Nanobody mutations against a ferritin-like diiron protein

How does a nanobody grip a helical surface where greasy side chains lie among acidic and basic ones? It has to cover the hydrocarbon without burying a charge that lacks a partner. That was the problem posed by this target, a ferritin-like diiron domain-containing protein from an Elusimicrobiota bacterium. All structures and outcomes here are model predictions, and experiments might show otherwise.

Target sequence: MEKLLELLNLAFEMEYVDVFLYLKEAGMFKKKIVAGEKLAKIFEEFSQMELIHADRLAMKIIELGGKAHWTFRTLEPSSSLREVLKKHLESETKAYHLYSEIIKITEELDFNLILKGIREDEKEHIEKVTDILKKLK

Starting nanobody: DVQLVESGGGLVQPGGSLRLSCAASESIFRIGSMAWYRQGPGEQRELVAVIATGGKANYADSVKGRFTISRDNAKNMVYLLMSNLRPEDTAVYYCNRLYTDPWGQGTQVTVSS

The two are predicted to dock like this:
């Protein structure tokens, strides 16, 4: 199943990048903005969720005979909170649609249900990021 | 350190109902979707139902229409209302996030005439 493995690896890389981006951004904004500690806690929780998603995807990729692989690259988040939130909104939306495509081609019932759960987590990230972005205005 | 406590299991006749409860630590509960799983005798653990933080639920086909997952975010609780129970629903039921350690002790549900 080359297409399924290809899409799972794309999703794995997206999730794994966000683990580190959210963690770095939490540290960046914690003491630099009003309510920064509250924002940092939100971002730290998002990072933990993305790690759970990445781990589950890696397990499935290996089960299917693939390799869970990602390319190391330097992660430099914007110093602008507004720009950071906009970029996350874009990436989370792409992730939501990617999971929808994977769900369409996944035949295994348990994994299909897991993917629906992960997709709903992405949707809730989108909603939370959108709410934070609106309050910045 | 015990972070998940399942309860509410028991012996019930076919066609009966049970409500399972799951108390989760705040660190487990807040992160995202919660789920109920079950493991029958000699079987692997299988996913039964998933509920997102906002309440959107998804179910395995084998339980759809008979089971209802719900959550109380203020109390860090997840519930599974099981109706029209069948012998094949006999299992130890677990709650957790999406297939991650740690696991609780589970609660036994036995459906027997």
């Amino acid at each position: 199943m080359e297409k399924l493995l290809e899409l799972l690896n794309l999703a794995f890389e997206m999730e794994y990048v966000d683990v580190f981006l959210y963690l770095k951004e939490a540290g960046m904004f914690k003491k630099k903005i009003v309510a920064g500690e509250k924002l940092a806690k939100i971002f730290e929780e998002f990072s933990q969720m993305e790690l759970i998603h990445a781990d589950r995807l890696a397990m499935k990729i290996i089960e299917l005979g693939g390799k869970a692989h990602w390319t190391f690259r330097t992660l430099e988040p914007s110093s602008s909170l507004r720009e950071v939130l906009k970029k996350h909104l874009e990436s989370e939306t792409k992730a939501y649609h990617l999971y929808s495509e994977i769900i369409k081609i996944t035949e295994e019932l348990d994994f299909n249900l897991i993917l629906k759960g992960i997709r709903e987590d992405e949707k809730e990230h989108i909603e939370k990021v959108t709410d934070i972005l609106k309050k910045l205005k | 350190d015990v972070q998940l406590v399942e309860s509410g299991g028991g012996l019930v006749q076919p066609g009966g109902s049970l409500r399972l409860s799951c108390a989760a630590s705040e660190s487990i509960f807040r992160i995202g979707s919660m789920a109920w799983y079950r493991q029958g005798p000699g079987e692997q653990r299988e996913l039964v139902a998933v509920i997102a933080t906002g309440g959107k639920a998804n179910y395995a086909d084998s339980v759809k229409g008979r089971f209802t997952i719900s959550r109380d975010n203020a109390k860090n609780m997840v519930y599974l209302l099981m109706s029209n129970l069948r012998p094949e629903d006999t299992a130890v039921y677990y709650c957790n996030r999406l297939y991650t350690d740690p696991w609780g002790q589970g609660t036994q549900v036995t459906v027997s005439s």

Numbering is sequential along each chain, not by an antibody scheme. Each mutant was made from the best design so far and compared with it.

1. With L98F in CDR3, predicted binding held about level. Leu98 had rested against the target's Gly117 and Ile118, and phenylalanine kept those contacts while reaching Arg56 and Ile114. The patch apparently accepted a larger hydrophobic group without rewarding it, and leucine stayed.

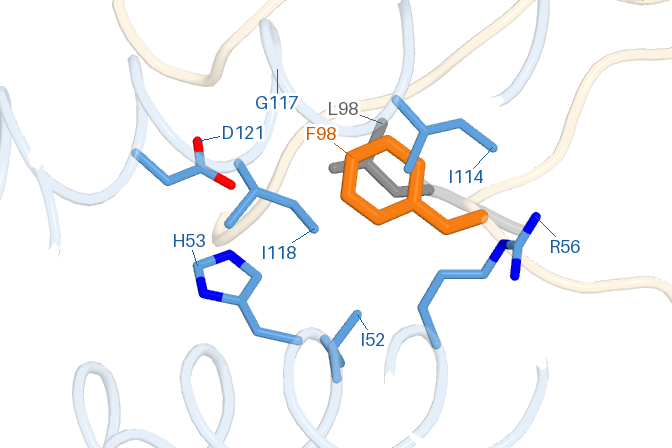
L98F near target Arg56, Ile114, Gly117 and Ile118, with the old side chain gray, the new one orange and target residues blue. Here and below, any dashes link polar atoms that lie close in one sampled model; the text goes by what most predictions agree on, which may be fewer bonds.

2. Given G54V in CDR2, predicted binding dropped. The backbone of Gly54 had hydrogen-bonded to target Glu124, whereas valine lost that bond and only grazed Glu127. A branched side chain may have been awkward at this point in the loop.

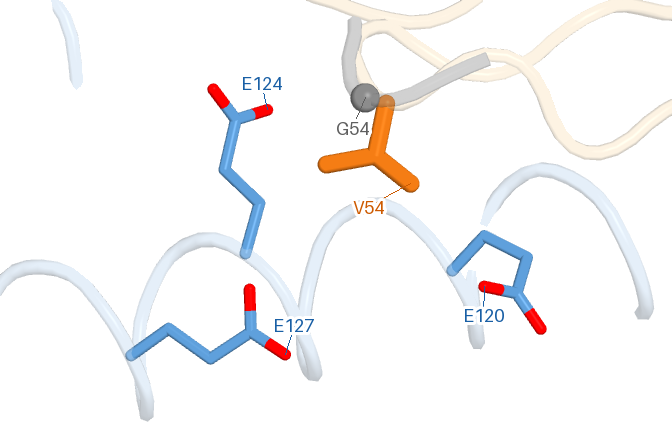
G54V with target Glu120, Glu124 and Glu127.

3. Incorporating L98G sharply reduced predicted affinity. It removed the CDR3 side chain that had covered target Gly117 and Ile118, and the mutant could not be placed reliably on the target. Since phenylalanine had been tolerated, hydrophobic bulk seemed to be the requirement.

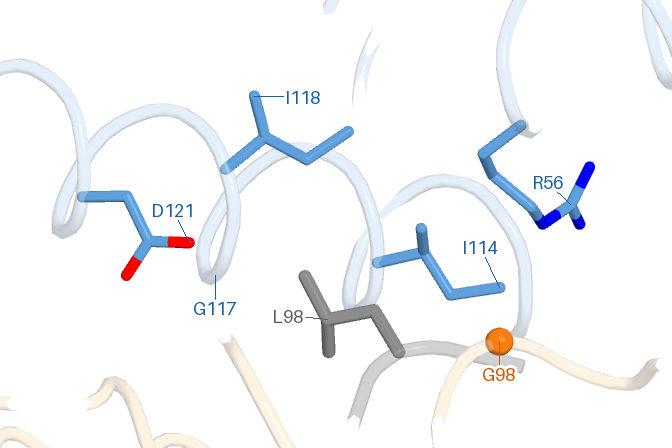
L98G with target Ile114, Gly117 and Ile118.

4. Judged against the best design so far, N58H in CDR2 left predicted binding about the same. Like asparagine, histidine lay against target Lys116, and it added a hydrogen bond to Glu120. That bond may have been worth little more than the bonds to water it replaced. Asn58 was retained.

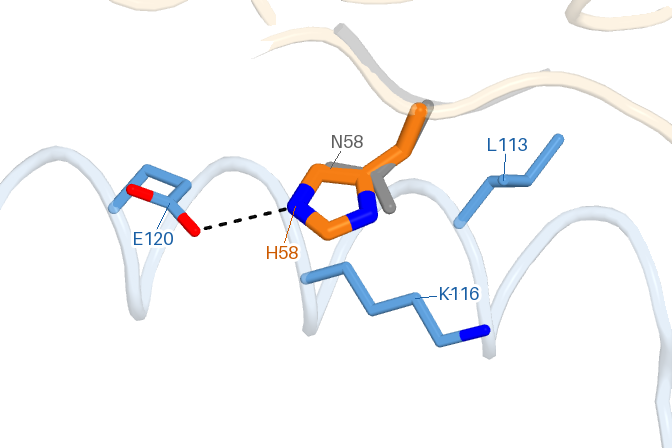
N58H with target Leu113, Lys116 and Glu120.

5. Y59H, also in CDR2, made for an essentially unchanged binder in the predictions. Both rings merely brushed target Leu113, which suggested a peripheral position with little at stake. Tyr59 stayed.

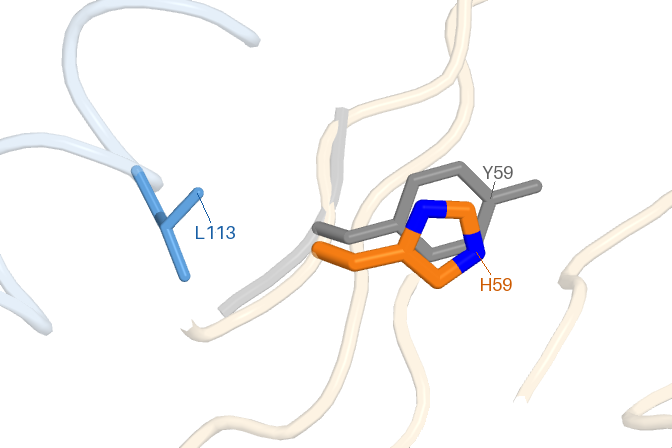
Y59H beside target Leu113.

6. The next mutant was S33R in CDR1, and its predicted binding was far weaker. Ser33 had hydrogen-bonded to the backbone of target Gly117, and to Asp121 through both its side chain and backbone. Arginine gave no dependable binding pose. Although it might seem a natural partner for aspartate, it was probably too long for a spot so close to the helix.

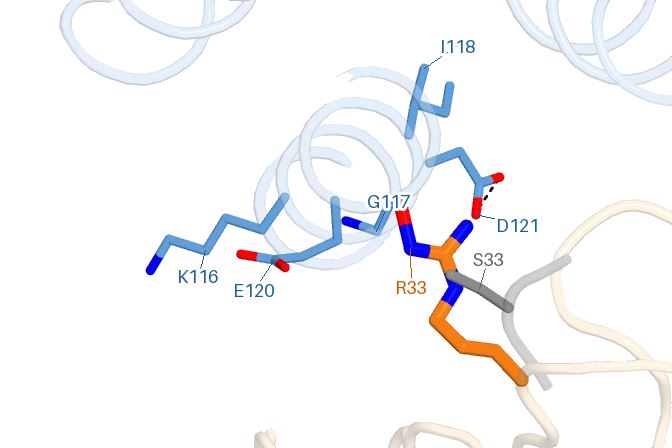
S33R with target Gly117, Glu120 and Asp121.

7. With R30G in CDR1, predicted binding improved. Arg30 had formed a salt bridge with target Glu45 but also sat near the like charge of Lys41. Glycine gave up both and made a backbone-to-backbone hydrogen bond with target Met49. The fit shifted elsewhere too: Ser33 settled against target Gly117 and Thr53 hydrogen-bonded to Asp121, while Gly54 lost its bond to Glu124 and Leu98 left Gly117. Removing the long side chain plausibly let the loop approach more closely. This became the best design so far.

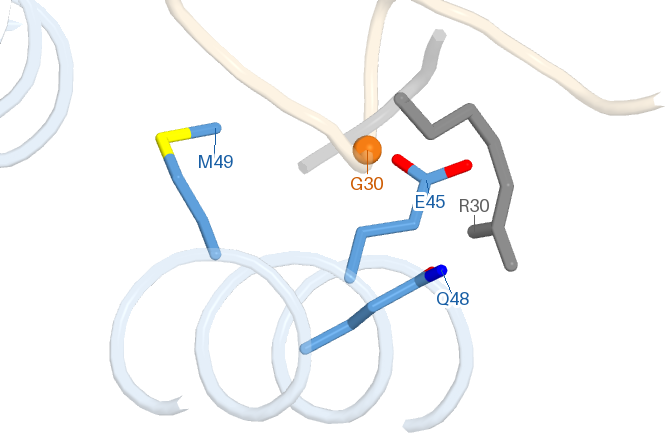
R30G with target Glu45, Gln48 and Met49, the old binder laid onto the new pose.

8. Tried again on this background, L98G greatly reduced predicted affinity. Leu98 had by now been nestled against target Arg56, Ile114 and Ile118, with a backbone hydrogen bond to Arg56. Glycine kept only a glancing contact with Ile114. The bond from Gly54 to target Glu124 returned, but evidently could not replace the hydrophobic packing.

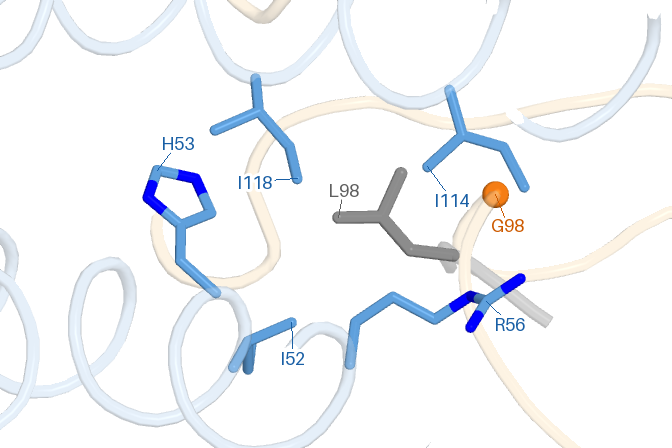
L98G with target Arg56, Ile114 and Ile118.

9. Judged against the best design so far, Y99V in CDR3 conferred improved predicted binding. Tyrosine had only skimmed target Arg56 and Met59, whereas valine fitted against Ile52 and Asp55. Thr53 gained packing with target Met49 and Glu124 but lost its side-chain bond to Asp121, and Leu98 eased away from the Arg56 side chain. A compact hydrophobic group seemed to suit this helix face better than a loosely held ring. Val99 was carried forward alongside Gly30.

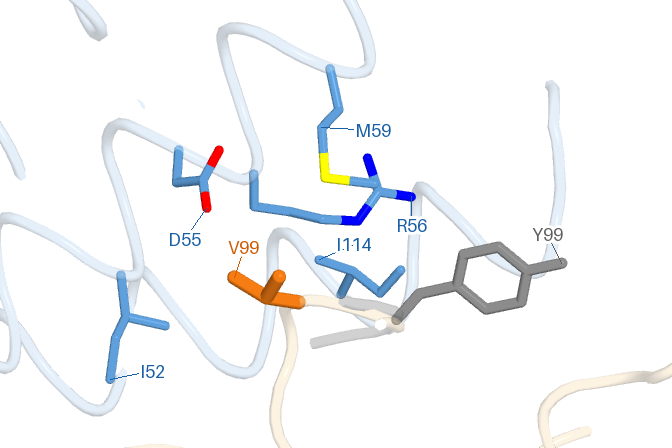
Y99V with target Ile52, Asp55, Arg56 and Met59.

10. G54H in CDR2 made for a much worse binder in the predictions. Histidine pressed against target Glu124, which glycine had hardly reached, but neighbouring Thr53 lost its packing with target Met49 and its backbone bond to Asp121. Together with the valine result, this suggested that the loop needed glycine's small size or backbone freedom.

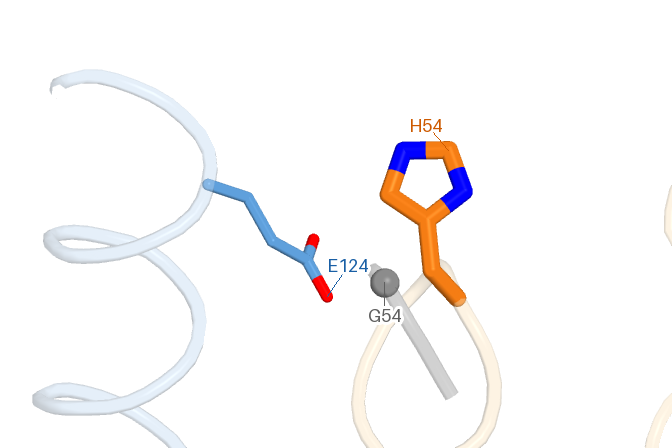
G54H beside target Glu124.

11. Next came K56H in CDR2, whose predicted binding was far weaker. Both residues lay against target Glu120, and Thr53 even regained a hydrogen bond to Asp121, so the contacts did not explain the drop. Possibly a mostly neutral histidine complemented this acidic stretch less well than lysine.

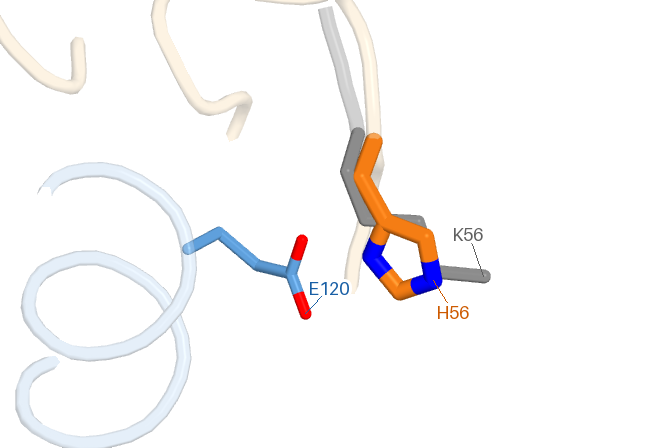
K56H beside target Glu120.

12. With S33K in CDR1, predicted binding worsened sharply. Serine had sat snugly against target Gly117 while hydrogen-bonding to it and to Asp121, and the lysine mutant could not be positioned with any certainty. As with arginine, the likely trouble was a long, charged side chain in a space suited to a small hydroxyl group.

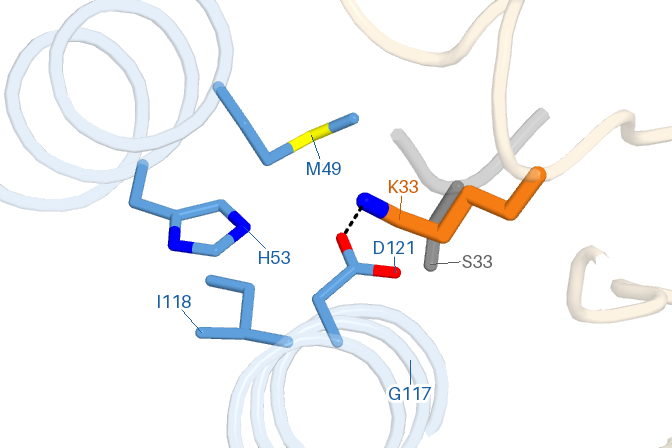
S33K with target Gly117, Ile118 and Asp121.

13. Given I31V in CDR1, predicted binding fell. Valine still met target Ile52, as isoleucine had, but Phe29 lost contact with target Glu45, and Thr53 with Met49 and Glu124. Isoleucine's extra carbon may have helped hold the surrounding residues in place.

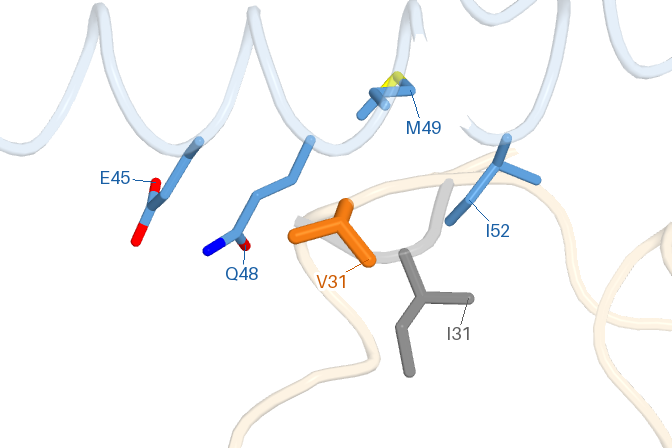
I31V with target Glu45, Gln48, Met49 and Ile52.

14. Incorporating E26K in CDR1 reduced predicted affinity. Neither residue made a lasting contact with the target. Thr53 traded its packing against target Met49 and Glu124 for a hydrogen bond to Asp121, so the charge reversal may have acted indirectly, but the cause was unclear.

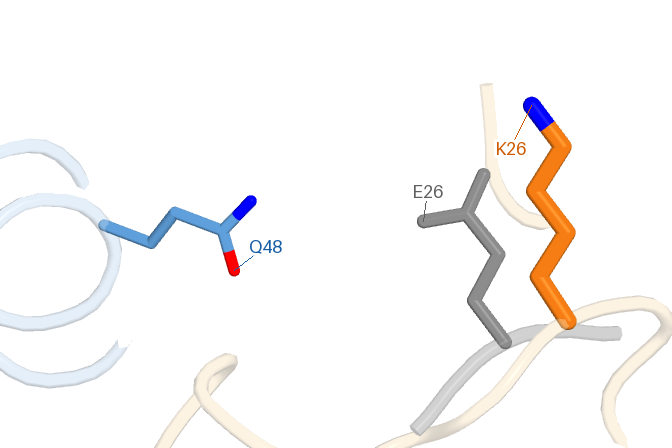
E26K with target Gln48.

15. Judged against the best design so far, G32Y in CDR1 greatly diminished predicted binding. Glycine had lain lightly against target Met49 and Asp121. Tyrosine reached Ile52, and further contacts appeared from Ile31 to target Glu45, Gly54 to Glu124 and Thr100 to Met59. However, Ser33 lost its packing and hydrogen bond with target Gly117, and Phe29 left Glu45. The ring probably pushed the loop out of its close fit.

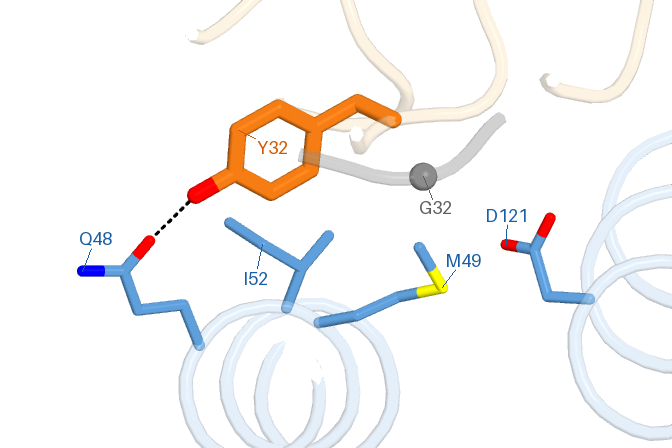
G32Y with target Gln48, Met49, Ile52 and Asp121.

The best design overall carried R30G and Y99V. It was predicted to bind far better than the starting nanobody, with a confidently modelled interface.

Final nanobody: DVQLVESGGGLVQPGGSLRLSCAASESIFGIGSMAWYRQGPGEQRELVAVIATGGKANYADSVKGRFTISRDNAKNMVYLLMSNLRPEDTAVYYCNRLVTDPWGQGTQVTVSS

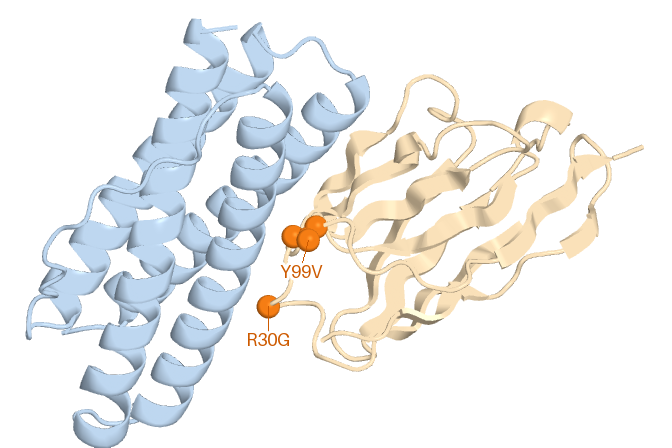
The whole final complex, with the target pale blue, the binder pale orange and side chains that differ from the start as orange spheres.

For this target, the predictions favor a close-fitting CDR1: glycine at 30 for backbone contact with target Met49, isoleucine at 31 against Ile52, glycine at 32, and a small serine at 33 bonding to Gly117 and Asp121. In CDR3 they favor a substantial hydrophobic side chain at 98 over target Ile114 and Ile118, and compact valine at 99 against Ile52 and Asp55. In CDR2 they favor glycine at 54 and lysine at 56 beside target Glu120, while 58 and 59 tolerated histidine. The binder's Phe29, Leu47, Val50, Ala52 and Thr53 also lined the modelled interface but were never varied.

The predictions argue against added bulk at 32 or 54, long basic residues at 33, trimming 31 or 98, and the substitutions tried at 26 and 56. New contacts alone were a poor guide, especially when they came at the expense of the fit around Ser33 and Thr53.